# Substitutions in a minibinder against 4-carboxymuconolactone decarboxylase

The target was 4-carboxymuconolactone decarboxylase: MADHIDKNERFEQGMKTRRSVLGDAHVDRAQTMTSGFDQPFQQLITEAAWGTVWSGNHWTKRERSMVTIALLAALGQDEELAMHVRATANTGATEADIREALLHVAIYAGVPAANHAFKIAKLALASMKADSSPDNSGTNNSGDGEESWLGKSEQRG

The starting minibinder was: GRERLREILEREEDPHRTGLRLALAAEEIAEEADELADDPDFRAFRALANEYYRRIDTLSPAEAEDYRRRLRAFFQ

Predicted starting complex, target first:
Amino acid sequence: MADHIDKNERFEQGMKTRRSVLGDAHVDRAQTMTSGFDQPFQQLITEAAWGTVWSGNHWTKRERSMVTIALLAALGQDEELAMHVRATANTGATEADIREALLHVAIYAGVPAANHAFKIAKLALASMKADSSPDNSGTNNSGDGEESWLGKSEQRG
Amino acid sequence: GRERLREILEREEDPHRTGLRLALAAEEIAEEADELADDPDFRAFRALANEYYRRIDTLSPAEAEDYRRRLRAFFQ
């Protein structure tokens, strides 16, 4: 009974912190994907990861972002790494912060893991920028009806 | 290369994972094959995949399916 009261407060704080880091759209989508099977797990991570670890006041969200990115990169957690790189728009970690975290990964977890993580981080960072729409010349090319790499069976040379 | 991209589109059901995996795979292909990186059809596919991933947090299910249909068309 007492644990439920503490968990409710921790859960509410955890949800607030999670939204501030990952964004409302992400959290709303994740909630629609939760089922009875994984609801207890989702409650646990909301209370512990977000309500306790991320809600502490010793480190800023920026500092927590850098540590989280380094760990996910070292563990090869591609989707979570990309998500947390995008989350730096909310946490305040800069591209330079991300680079330094991944350089640390190269030294202490290995160059192959870091090389892979840099590829993911570059994609995530590019996706965050207010780029103009990709040039619609691709549509023009498709409209030409020419066969290119789509008509070839070749592997990359 | 091309087979890998088609497999991701056919097998991956989660839109968010699809967007990331397509963007990552296309980037790796472009790094490994300069001639393909400059190919207009591949550039168009890559641009569309990157747009899909950029918008993935805000797309409705219908919009996400439209992107997937357009991406699949590159393999028909």

Every structure and binding outcome described here was predicted by computation rather than measured.

## Round 1: I29D, E51W and F74Q

Together, I29D, E51W and F74Q weakened predicted binding. Of the original residues, only F74 had held a steady contact, against target L150. The variant could not be placed reliably, so the loss of that hydrophobic pairing was only a possible cause. The starting design remained the parent.

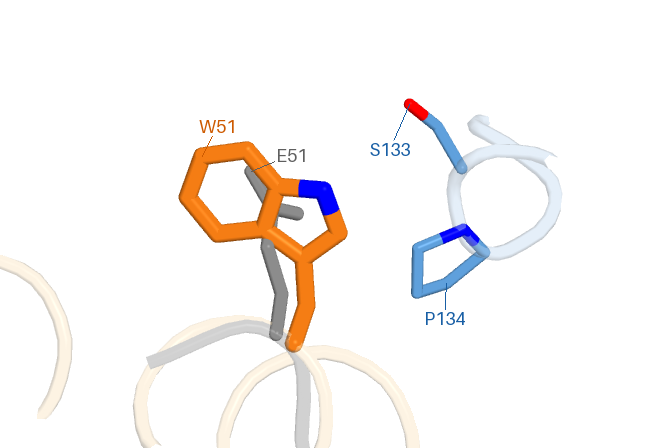
E51W, overlaid on the parent's pose near target S133 and P134, with the old side chain gray, the new one orange and target residues blue. Throughout, dashed lines are the polar contacts of just the one model drawn; a bond that most other predictions lack is treated as absent in the text.

## Round 2: A33F and A47M

Carrying A33F and A47M, the binder was predicted to bind much like the parent. Neither position engaged the target steadily, before or after. As the binder shifted, its H16 settled against target R29 and its R2 left target L150. The substitutions were not kept.

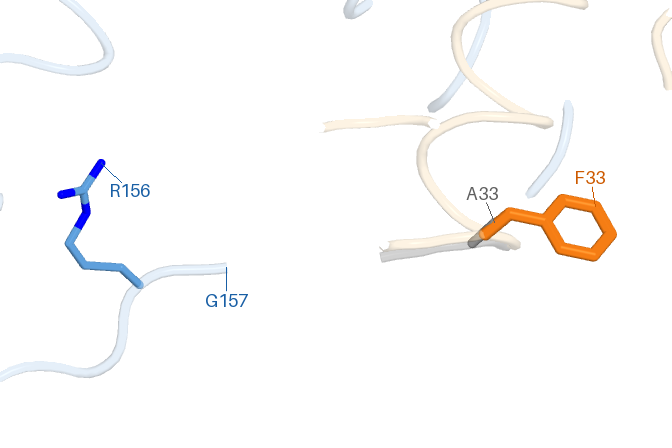
A33F, with target R156 and G157.

## Round 3: L24D and E31Q

In the L24D and E31Q variant, the binder's modelled hold was weaker. In the parent's helix 2, L24 had rested on target I120 and L123, and E31 had formed a salt bridge with target K119. No dependable pose emerged, but putting a carboxylate against hydrophobic side chains and neutralizing the glutamate could both have been costly. The parent stayed.

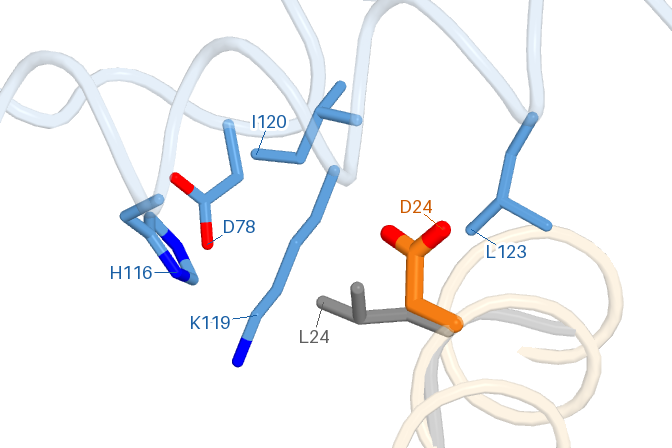
L24D on the parent's pose, with target K119, I120 and L123.

## Round 4: E32D and F42Y

Following E32D and F42Y, the binder was expected to bind about as tightly as the parent. Its position 32 still had no steady partner, while Y42 in helix 4 reached target W149 in a shifted pose. That aromatic contact brought no evident net gain, and neither change was retained.

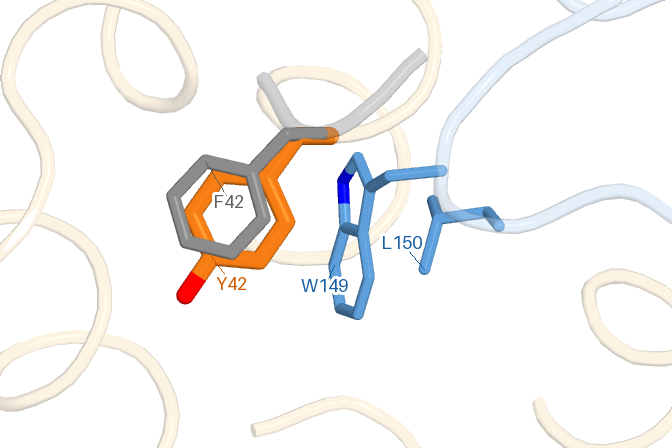
F42Y, with target W149 and L150.

## Round 5: L20W, D39W and Y53Q

The L20W, D39W and Y53Q variant, modelled with the target, seemed a weaker binder. The parent's L20 had lain against target E79 and A82, its D39 against target W149, and its Y53 against target S127. Added bulk or the missing tyrosine ring might have spoiled the fit, but the new pose was too uncertain to tell. The variant was dropped.

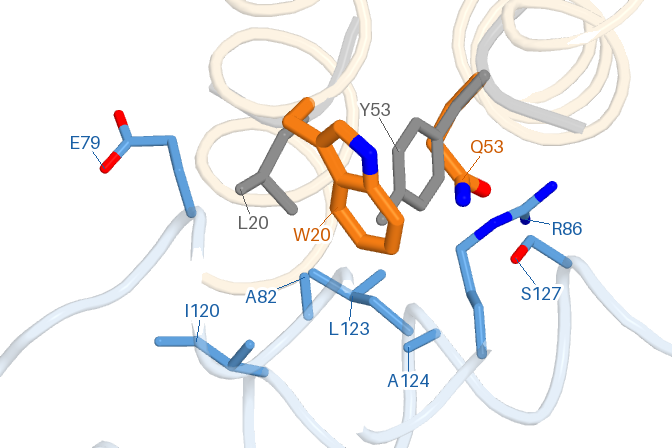
L20W and Y53Q on the parent's pose, with target E79, A82, L123 and S127.

## Round 6: R2W, H16Q and L36Y

R2W, H16Q and L36Y left predicted binding roughly unchanged. Binder R2 had touched target L150 and hydrogen-bonded to its backbone, H16 had grazed target R29, and L36 had leaned on target W149. With the variant's placement unresolved, this was weak evidence that those contacts were dispensable. The parent was retained.

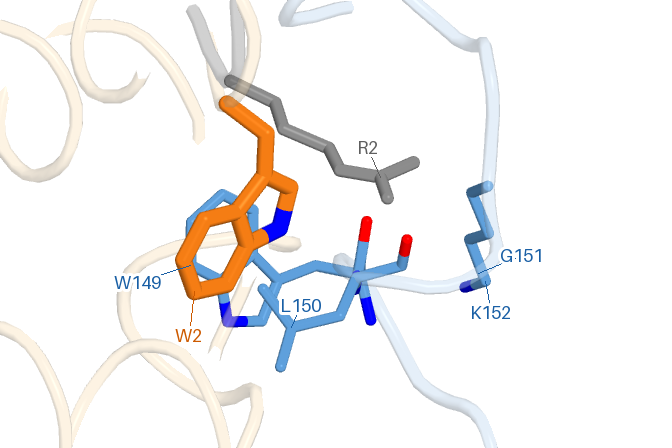
R2W on the parent's pose, beside target W149 through K152.

## Round 7: R2D and F75Q

Carrying R2D and F75Q, the binder was predicted to bind worse than the parent. R2D reversed the charge of a helix 1 residue that had contacted target L150, and F75Q removed a helix 5 ring that had only brushed target W149. No reliable pose was available to explain the decline, and both were discarded.

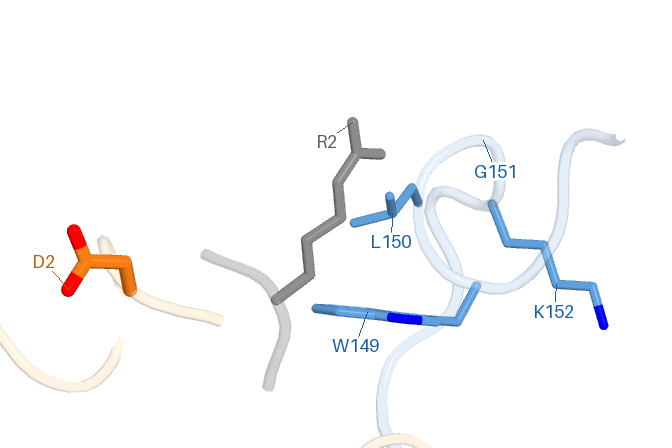
R2D on the parent's pose, beside target W149 through K152.

## Round 8: D34P and N50F

In the D34P and N50F variant, the binder's computed hold was far stronger. N50 in helix 4 had lacked a steady partner, whereas F50 lay across target L123, A126, S127 and A130. The binder also shifted, bringing its Y53 onto target L123 and its E28 into a salt bridge with target K119, while its R2 and D41 left target L150.

Burying a flat ring against the leucine and small side chains at the end of this target helix seemed the likeliest explanation. Still, P34 could have helped by shaping the binder, although it made no steady contact. This variant became the parent.

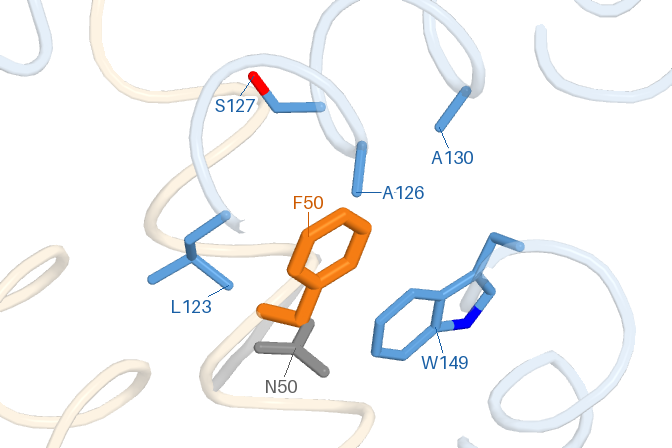
N50F, with the previous binder overlaid on the new pose near target L123, A126, S127 and A130.

## Round 9: E13P, H16Y and G19A

Following E13P, H16Y and G19A, the binder was expected to bind more tightly. Its H16 had touched and hydrogen-bonded to target R29. The longer Y16 lay against target R29 and E79 and hydrogen-bonded to the target backbone at E79 and M83. In the adjusted pose, binder R2 and L5 met target W149 and binder D41 hydrogen-bonded to target S148, though binder E28 lost its salt bridge.

P13 and A19 made no steady contact, but might have stiffened the binder's loop and helix 2, respectively. All three substitutions passed into the new parent.

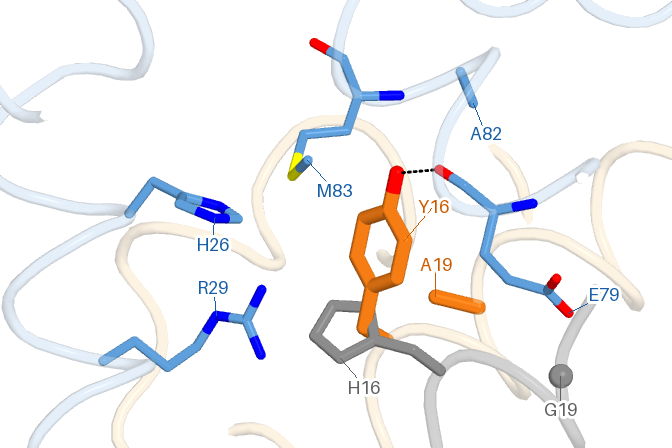
H16Y and G19A, with target R29, E79 and M83.

## Round 10: Y16H, L20D and R70Q

The Y16H, L20D and R70Q variant appeared in the model to be a far weaker binder. Its H16 merely skimmed target R29, without the tyrosine's hydrogen bonds. Its D20 hardly reached target E79, where leucine had covered both E79 and A82, and its position 70 remained out of contact. Lost packing and an acid placed near target D78 and E79 plausibly added up. The parent stood.

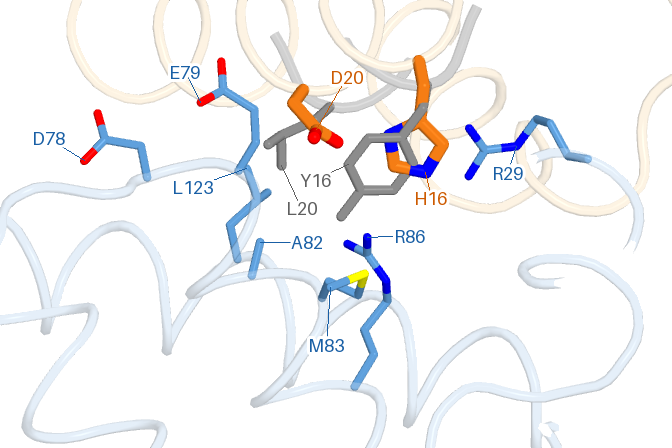
Y16H and L20D, with target R29, D78, E79 and A82.

## Round 11: E31H, D39E and A47H

E31H, D39E and A47H weakened computed binding. Binder position 31 lost its glancing contact with target K119, position 39 came away from target W149, and position 47 still had no partner. The shift also broke a backbone hydrogen bond from binder R54 to target R86. No single loss clearly explained the result, and the substitutions were set aside.

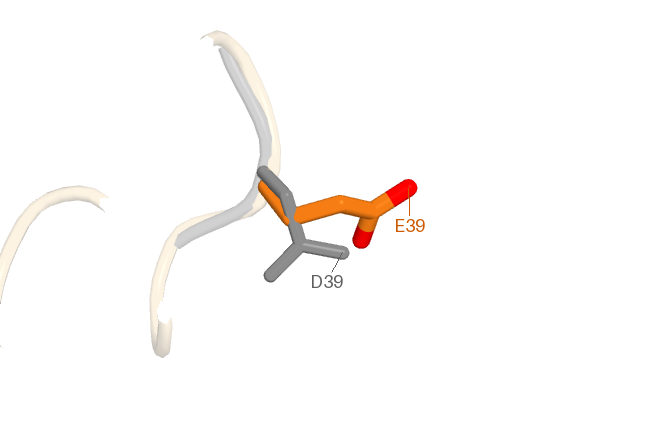
D39E, with the parent overlaid on the new pose and no target residue near enough to draw.

## Round 12: L20Y, P40R and Q76W

Carrying L20Y, P40R and Q76W, the binder was predicted to bind worse than the parent. Y20 kept the leucine's packing and hydrogen-bonded to the backbone of target D78, while R40 and W76 found no steady partners. However, the binder moved, and its Y16 lost the bonds to target E79 and M83. Accommodating the new hydroxyl may have favored a poorer overall fit. Nothing was carried forward.

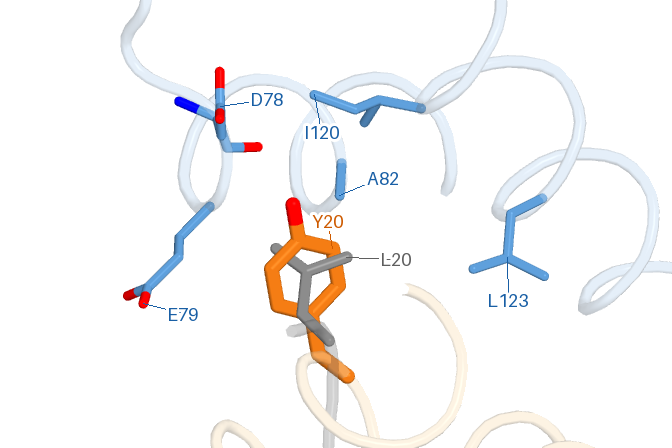
L20Y, with target D78, E79, A82, I120 and L123.

## Round 13: A23M, F50M and D57Y

In the A23M, F50M and D57Y variant, the modelled hold was far weaker. Binder M23 touched target L123 as alanine had, but M50 lost that leucine, keeping only target A126 and S127. Binder D57, in a loop, had formed salt bridges with target R29 and R86 and a hydrogen bond with target H26. Y57 merely rested against H26 and R86. Losing both the charge pairing and the ring at position 50 probably contributed, and the parent was kept.

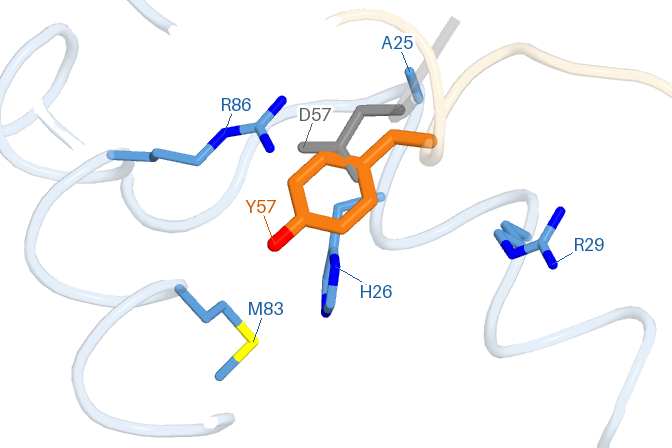
D57Y, with target H26, R29 and R86.

## Round 14: D41N and F74D

Following D41N and F74D, the binder was expected to bind much less tightly. The parent's D41 had hydrogen-bonded to target S148, and its F74 had sat against target L150. Exchanging that ring for a charge could have disrupted the contact or the binder's own fold, but without a trustworthy pose this remained conjecture. Neither substitution was adopted.

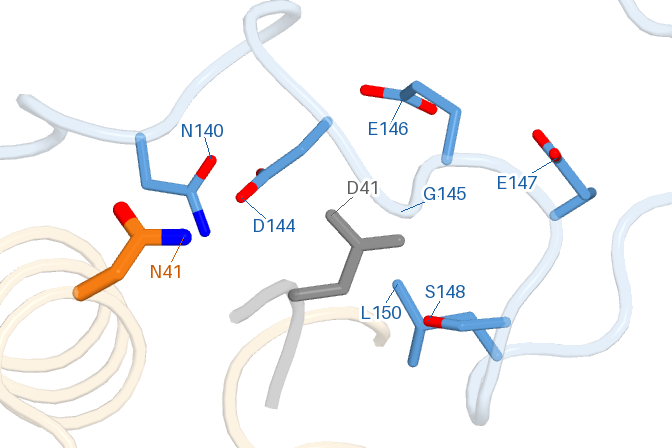
D41N on the parent's pose, with target E146, E147, S148 and L150.

## Round 15: L20F and A64I

The L20F and A64I variant, modelled in the complex, seemed a stronger binder. F20 retained the leucine's contacts with target E79 and A82 and extended to target D78, I120 and L123. Binder position 64 had no steady contact in either form. Binder E28 regained its salt bridge with target K119, although binder Y16 lost its bond to target E79 and binder R2 and L5 left target W149.

The nonpolar ring probably filled the space between the target helices better than leucine, though a contribution from I64 could not be excluded. This variant became the parent.

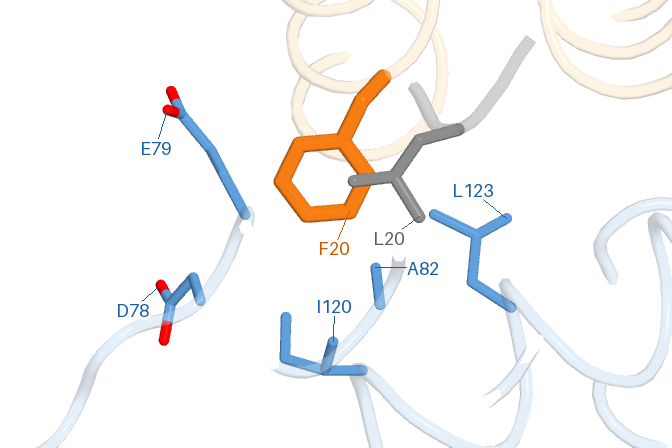
L20F, with target D78, E79, A82, I120 and L123.

## Round 16: A23G, F50W and L59M

A23G, F50W and L59M weakened predicted binding. Binder G23 lost the alanine's contact with target L123, W50 covered the same target residues as phenylalanine, and position 59 stayed unengaged. Glycine might have left a gap or loosened helix 2, while the larger indole might have fitted less comfortably. The parent was unchanged.

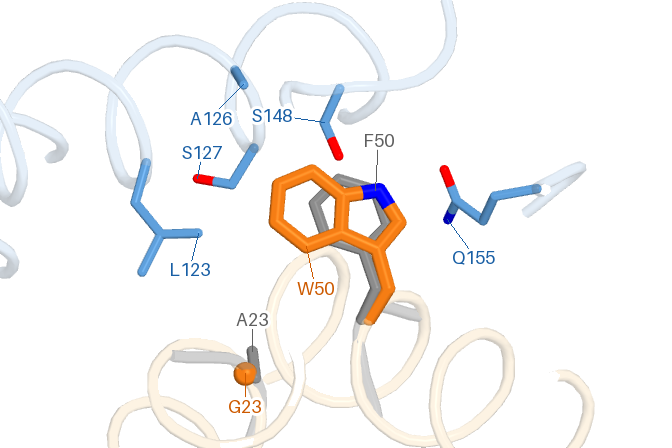
F50W and A23G, with the parent overlaid on the new pose near target L123, A126 and S127.

## Round 17: R17K, F20H and R46L

Carrying R17K, F20H and R46L, the binder was computed to bind worse than the parent. Its K17 still touched target E79 but lacked the arginine's salt bridge. H20 kept most of the phenylalanine's neighbors, yet both it and binder A23 parted from target L123. Binder position 46 made no steady contact either way. Poorer charge pairing and a more polar ring were both plausible causes, and the variant was not kept.

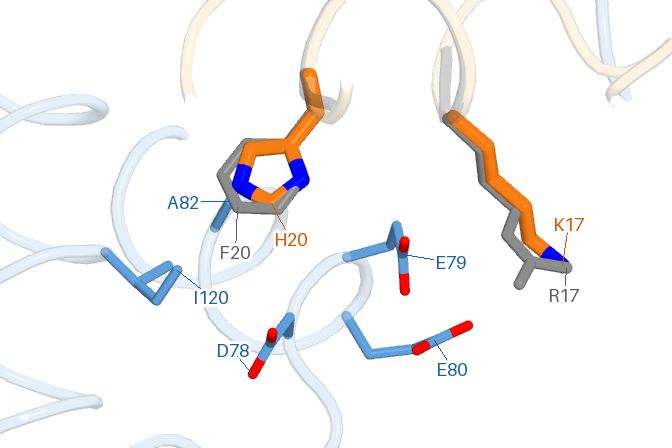
F20H and R17K, with target D78, E79, A82 and I120.

## The resulting design

The best design came from round 15 and carried E13P, H16Y, G19A, L20F, D34P, N50F and A64I. It was predicted to bind far better than the starting design, with moderate confidence in the modelled interface.

Its sequence was: GRERLREILEREPDPYRTAFRLALAAEEIAEEAPELADDPDFRAFRALAFEYYRRIDTLSPAEIEDYRRRLRAFFQ

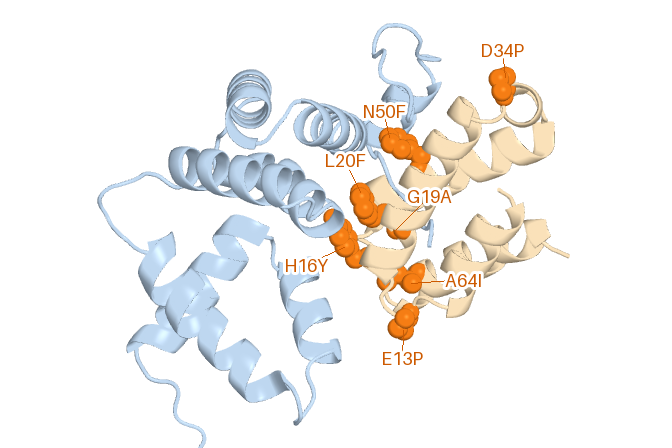
The whole final complex, with the target pale blue, the binder pale orange and side chains that differ from the start as orange spheres.

## What this target wants from a binder

The predictions favored hydrophobic coverage around target L123, supplied by binder helices 2 and 4. Phenylalanine at binder position 20 bridged the target helices bearing A82 and I120, and phenylalanine at 50 covered target L123, A126 and S127. Binder A23, L24 and Y53 completed that surface, with Y16 against target M83.

Around this patch, the models favored complementary charges: binder R17 and R21 against target E79, binder E28 against target K119, and binder D57 against target R29 and R86. Contacts with target W149 and L150 came and went without tracking the outcome, although both variants that replaced binder F74 fared worse.

The predictions argued against acids at binder positions 20 and 24, glycine at 23, and loss of the acid at 57. Aromatic character alone did not seem sufficient, since variants with tryptophan, tyrosine or histidine at 20, or tryptophan at 50, all fell behind their parents. Because every substitution was tried alongside others, each of these preferences remained an inference.